Target, a DUF433 domain-containing protein: MESHAAAEGITERALLERLVSEGLDTICHPGIVYRDGPTGRRAALAVGPDVWEVISALRYTTGNDEERVAALAEQFGLHPRHIRSAIDFAAAHREDIDTQVAANDAAAEEARRRVEQRSDLMAS

Starting minibinder: SRTLREFLSIAKNSTDMTSDEAQEFVDELVEAVRELMKIYGPSDQNIVLYLLEIKSMLAEAGDDRERISMLRHRVAYQVIILIRIIDP

Structure prediction before any mutation:
Amino acid sequence: MESHAAAEGITERALLERLVSEGLDTICHPGIVYRDGPTGRRAALAVGPDVWEVISALRYTTGNDEERVAALAEQFGLHPRHIRSAIDFAAAHREDIDTQVAANDAAAEEARRRVEQRSDLMAS
Amino acid sequence: SRTLREFLSIAKNSTDMTSDEAQEFVDELVEAVRELMKIYGPSDQNIVLYLLEIKSMLAEAGDDRERISMLRHRVAYQVIILIRIIDP
């Protein structure tokens, strides 16, 4: 436990609390797993995308609930039941998922701003 | 060179893409994204990091057609994000 906690720069208590919390989440939400990635550890559909990716895309769907779920199922190439599982997970973990969505939006907006600044300079 | 909208079309519509073809497609997309943002070349952006993670998962998928298709759709979503922010 100590060496894993030190490798991640966290305390043993924090690592233990995370492992318990993640374990309970996967029990309560079948089909959800936690994965490490280059931008951190996050909840994901075992069969596909991260939960935050589904929620990010949900914002741009239209229609009733079933139409929105169907649109996401088509977009991600998944059965609608998996989309519903991601949404259910996000509803129970709203703050964490919203934070992940916001972080991705900020990175994309920063990239846009840098491209725009380059274009403005070249136009001058 | 391909536009982001051309990348999106390929990602959504290339249903028979093999893992190797999908990995090459992701490499081409990463180069296009880096070229679009090239004044920031020393640091990868989070979107580039997500794309490289998907490439790694494509390599692990082998010839699993369902997994390749799901990963291809994840790439399509990242392109949609870029289009909505950078080239609306």

All structures and effects on binding described here came from computation, so they are plausible estimates rather than measurements.

## Trial 1: H73F

H73F ranked lower than the starting design, which served as the first reference. His73, in binder helix 4, had rested against target Gln75, Phe76 and Gly77, where a helix gave way to a loop. The variant could not be placed reliably, so its contacts were unknown. Phenylalanine may have fitted this partly polar spot less well than histidine's smaller, polar ring.

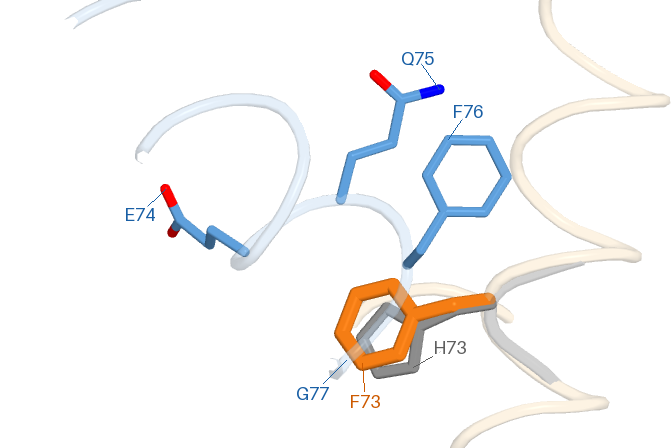
H73F laid onto the earlier pose, with the old side chain in gray, the new one in orange and target Glu74, Gln75, Phe76 and Gly77 in blue. Here and below, any dashes link polar atoms that lie close in one sampled model; only those that persist from model to model count as bonds in the text.

## Trial 2: R74Q

R74Q also ranked lower. From binder helix 4, Arg74 had formed salt bridges with target Asp50 and Glu53 and lain against Pro49, although it was close to the like charges of target Arg35 and Arg42. No dependable pose emerged with glutamine. Losing the attraction to the acidic pair probably cost more than relieving the repulsion gained.

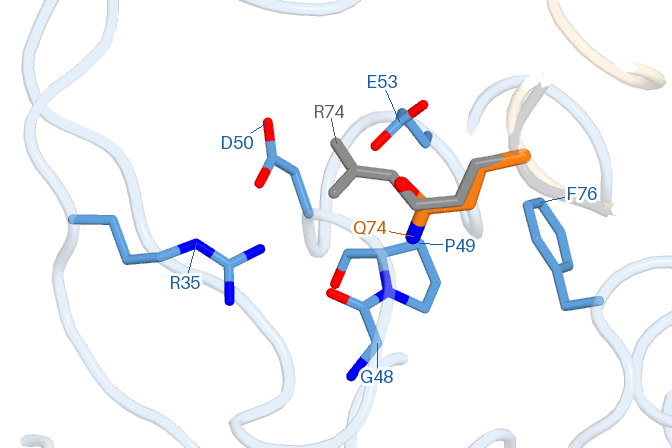
R74Q laid onto the earlier pose, near target Arg35, Pro49, Asp50 and Glu53.

## Trial 3: Y50S

With Y50S, the design ranked lower than the reference. Tyr50, in binder helix 3, had hydrogen-bonded to target Thr39 and packed against Thr39 and Trp52. The variant's position on the target was uncertain. Serine kept a hydroxyl, but presumably lacked the reach and broad surface that the ring had supplied.

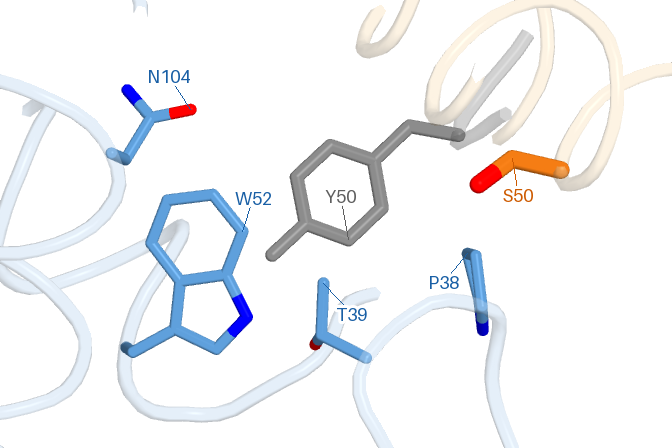
Y50S beside target Pro38, Thr39 and Trp52.

## Trial 4: Q78N

The conservative mutation Q78N ranked lower, leaving the starting design as the reference. Gln78, in binder helix 4, had made a hydrogen bond to target Glu53. Asparagine carried the same amide on a chain one carbon shorter and may have fallen short of the carboxylate, though the predicted complex was too uncertain to show this.

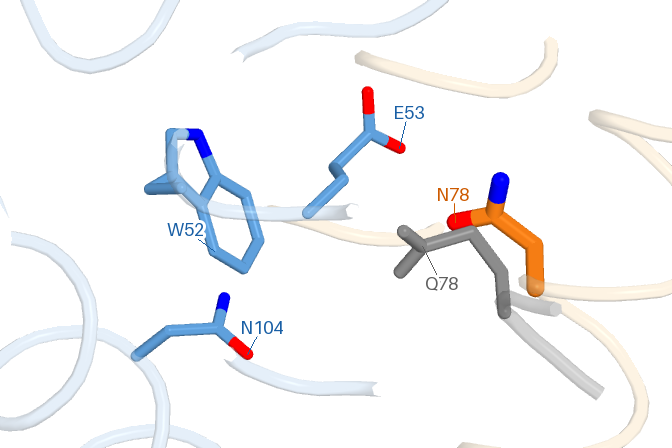
Q78N with target Trp52, Glu53 and Asn104.

## Trial 5: I86F

I86F ranked higher and became the reference. Near the end of binder helix 4, Ile86 had leaned on target Arg112, whereas Phe86 lay against Val115, a turn further along the same target helix. Binder Tyr40 also gained contact with target Arg118, and binder Ile85 with target Ala111, while binder Tyr77 stopped packing against target Ser56. The ring plausibly found a better nonpolar partner in valine, although the shifts elsewhere may have contributed.

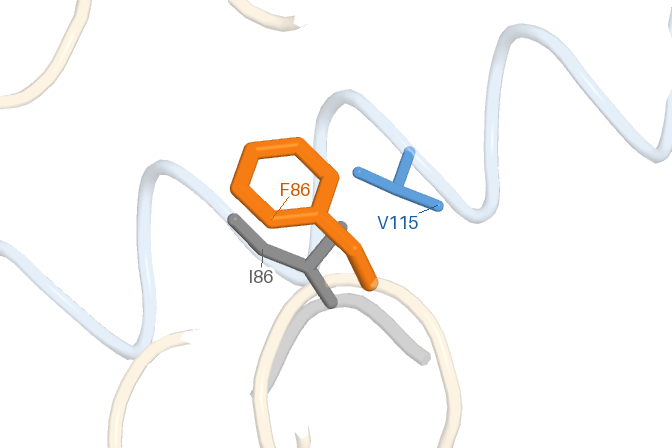
I86F beside target Val115, with the old binder laid onto the new pose.

## Trial 6: S43E

Against the new reference, S43E ranked lower. Ser43, in the loop between binder helices 2 and 3, had sat against target Ala111 and Arg114. Glutamate might have been expected to pair with that arginine, but it made no lasting contact with the target. A long, charged side chain perhaps could not settle where the small serine had.

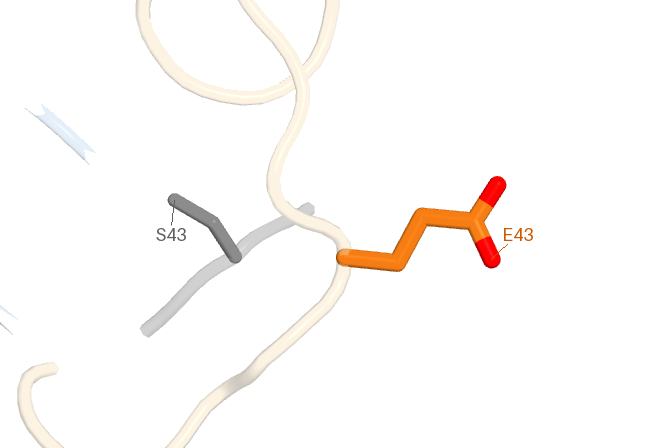
S43E, with the old binder laid onto the new pose and no target residue near enough to draw.

## Trial 7: H73N

H73N produced a design that ranked lower. Binder His73 had spanned target Gln75, Phe76 and Gly77, but Asn73 touched only Phe76. Taken with H73F, this suggested that neither a ring nor polarity was enough alone, and that the site suited histidine's combination of the two.

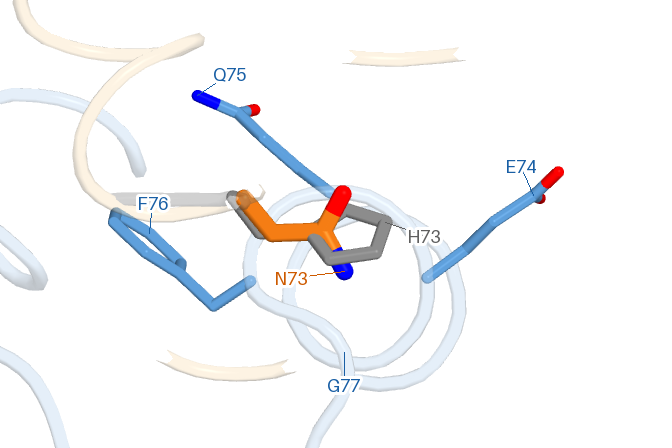
H73N next to target Gln75, Phe76 and Gly77.

## Trial 8: M70T

M70T ranked about level with the reference and was not kept. Met70, in binder helix 4, had covered Val47 and Leu78, nonpolar residues on target loops. Threonine retained Leu78 and let go of Val47. The position apparently tolerated a shorter, partly polar side chain.

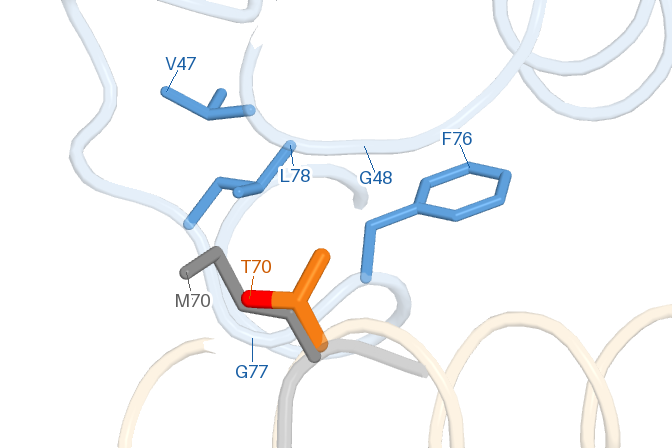
M70T with target Val47, Phe76 and Leu78.

## Trial 9: R67Q

The ranking was essentially unchanged by R67Q, so arginine stayed. Arg67, in binder helix 4, had only grazed target Val47, and glutamine found no consistent partner. This position at the rim of the interface seemed to contribute little with either residue.

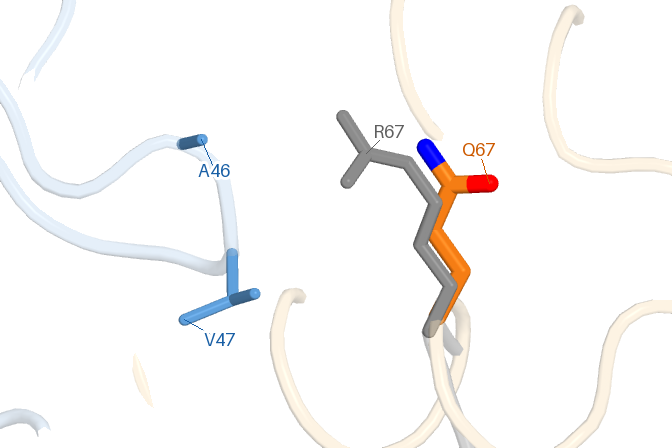
R67Q near target Ala46 and Val47.

## Trial 10: S43D

S43D ranked lower than the reference. Aspartate gave up the contacts of binder Ser43 with target Ala111 and Arg114 without forming stable new ones, and binder Asn46 also came away from target Thr39. Since the shorter acid fared poorly too, glutamate's length was unlikely to be the whole explanation. A carboxylate may have been unwelcome here, or the loop's shape may have depended on serine.

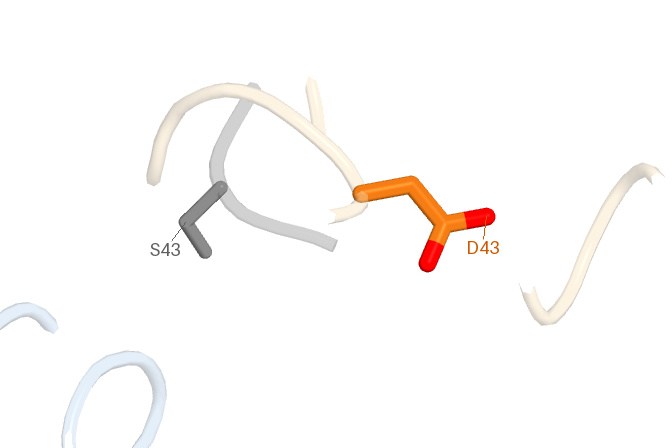
S43D, with the old binder laid onto the new pose and no target residue within drawing distance.

## Trial 11: M70I

M70I ranked higher and was carried forward alongside I86F. Binder Ile70 met target Val47 and Leu78 just as methionine had, so the contacts did not explain the gain. One possibility was that a branched, less flexible side chain covered the same nonpolar patch while giving up less freedom of movement.

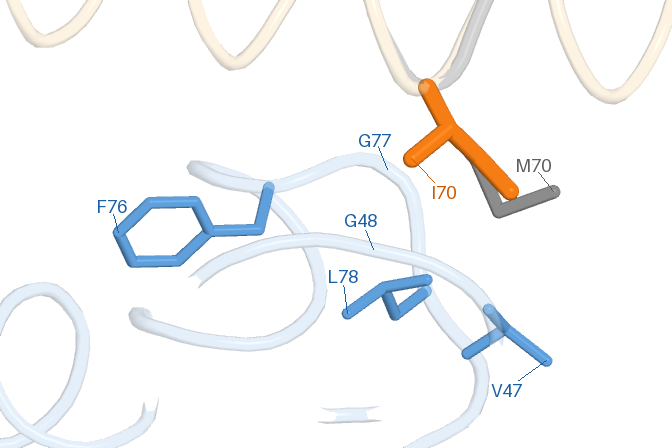
M70I among target Val47, Gly48, Phe76 and Leu78.

## Trial 12: K12T

The K12T variant ranked lower than the updated reference. Lys12, in binder helix 1, had only brushed target Gln75, and threonine held no persistent contact. Elsewhere, binder Ile85 gained a backbone hydrogen bond to target Arg112, and binder Pro88 settled against the same residue. These changes did not account for the drop.

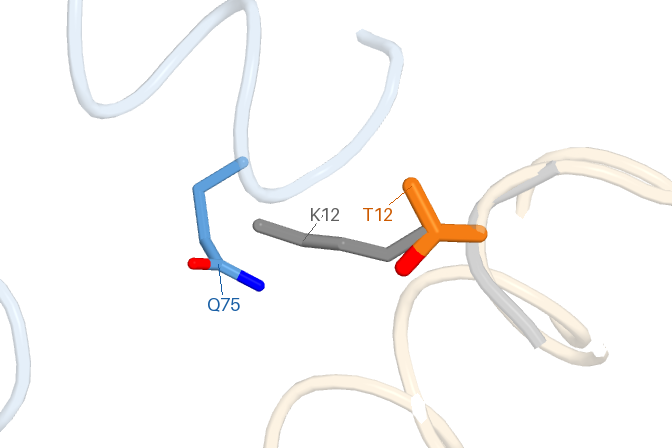
K12T near target Gln75.

## Trial 13: Y77F

Y77F left the ranking about where it was and was not adopted. Tyr77, in binder helix 4, had hydrogen-bonded to target Ser56 and the backbone of Ala57 while packing against Ala57 and Phe76. Phenylalanine lost the hydrogen bonds, kept the packing and extended it to target Trp52 and Glu53. Meanwhile, binder His73 lost touch with target Gln75, and binder Arg74 with target Pro49. The added ring contacts may have roughly offset the losses.

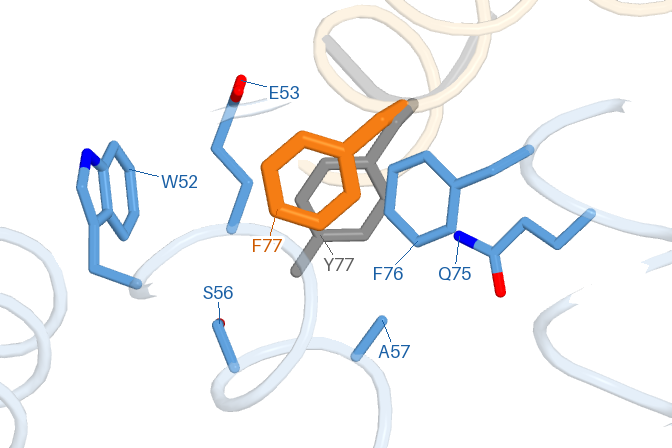
Y77F surrounded by target Trp52, Glu53, Ser56, Ala57 and Phe76.

## Trial 14: R74H

R74H ranked far lower. It removed the binder arginine that had bridged to target Asp50 and Glu53, and the prediction offered no trustworthy arrangement of the complex. Histidine, like the glutamine tried earlier, was shorter and would be largely uncharged. Both results pointed to a need for a long, positive side chain facing these acids.

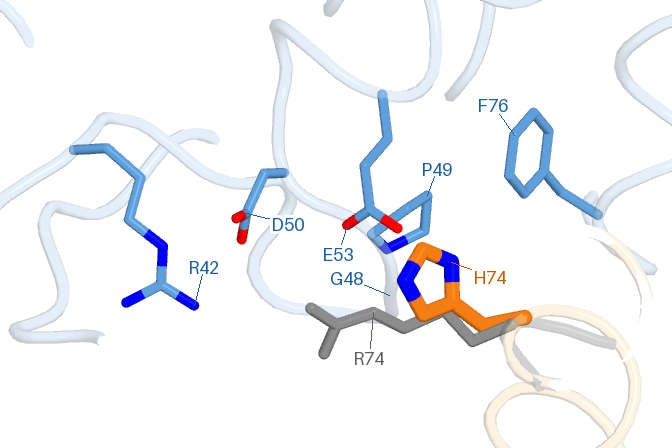
R74H laid onto the earlier pose, near target Arg42, Pro49, Asp50 and Glu53.

## Trial 15: I70V

I70V ranked on a par with the reference, which kept its isoleucine. Binder Val70 stayed on target Leu78 but no longer reached Val47. As with threonine, losing that contact carried no evident penalty. Across the variants at this position, a branched and fully nonpolar side chain seemed to matter more than length.

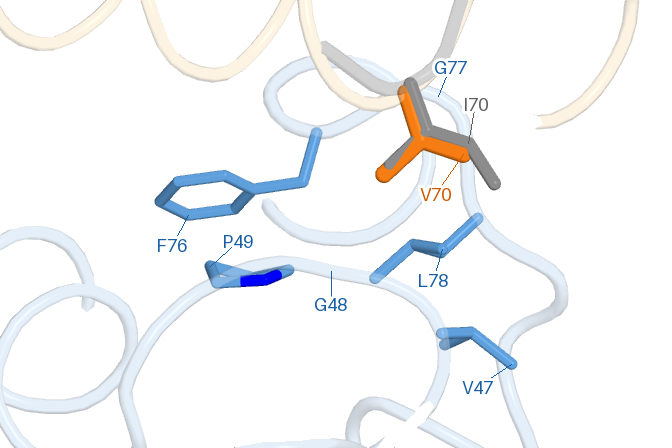
I70V with target Val47, Pro49, Phe76 and Leu78.

## Trial 16: Q78Y

With Q78Y, the design ranked higher and became the reference. Binder Tyr78 preserved glutamine's hydrogen bond to target Glu53 and added packing against Trp52 and Glu53. Binder Arg74 and Tyr77 also came to rest against target Glu53, though Tyr77 lost its hydrogen bond to the backbone of target Ala57. Tyrosine probably helped by combining a broad ring with a donor that could reach the acid, a combination that the shorter asparagine lacked.

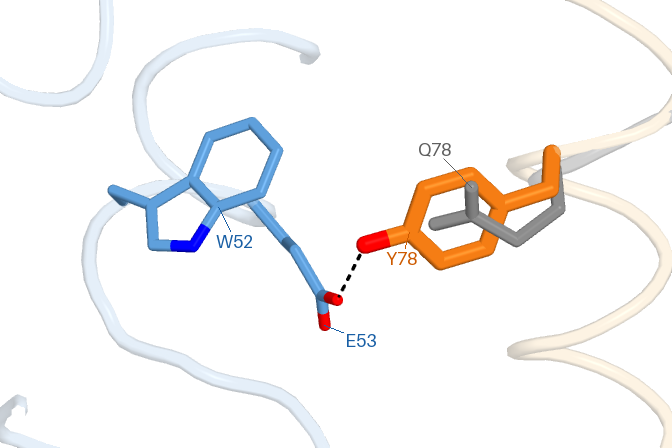
Q78Y beside target Trp52 and Glu53.

## The resulting design

The best design carried M70I/Q78Y/I86F. It ranked far higher than the start, and its interface was predicted with confidence.

Final sequence: SRTLREFLSIAKNSTDMTSDEAQEFVDELVEAVRELMKIYGPSDQNIVLYLLEIKSMLAEAGDDRERISILRHRVAYYVIILIRIFDP

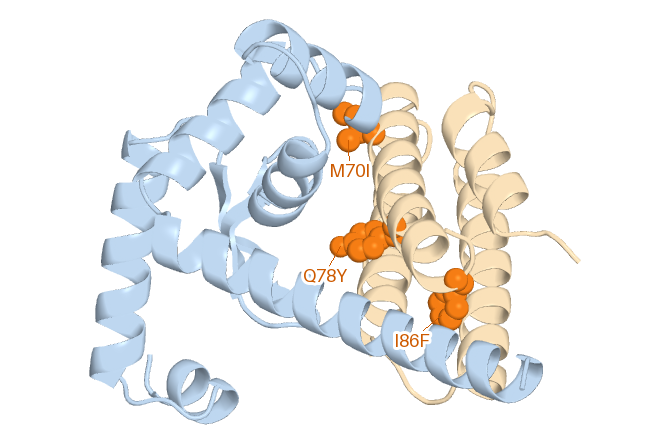
The whole final complex, with the target in pale blue, the binder in pale orange and the M70I/Q78Y/I86F side chains as orange spheres.

## What the predictions favored

Binder helix 4 carried most of the modelled interface. At its centre, the predictions favored arginine at 74 opposite target Asp50 and Glu53, and tyrosine at 78 to hydrogen-bond with target Glu53 while covering Trp52. They preferred histidine at 73 against target Gln75 to Gly77, and accepted either tyrosine or phenylalanine at 77. On either side, they favored nonpolar residues: isoleucine or valine at 70 against target Leu78, and phenylalanine at 86 against target Val115.

Outside that helix, they preferred tyrosine at binder position 50, against target Thr39 and Trp52, and the small, neutral serine at 43, beside target Ala111. The salt bridge from binder Glu53 to target Arg42 and the packing of binder Arg84 on target Tyr60 appeared in both the starting and final designs, but were never tested.

The predictions argued against shortening binder residues 50 or 78, replacing Arg74 with a shorter neutral residue, exchanging His73 for phenylalanine or asparagine, and placing an acid at 43. They also favored lysine over threonine at binder position 12, so a faint contact did not always mean that a position was free to change.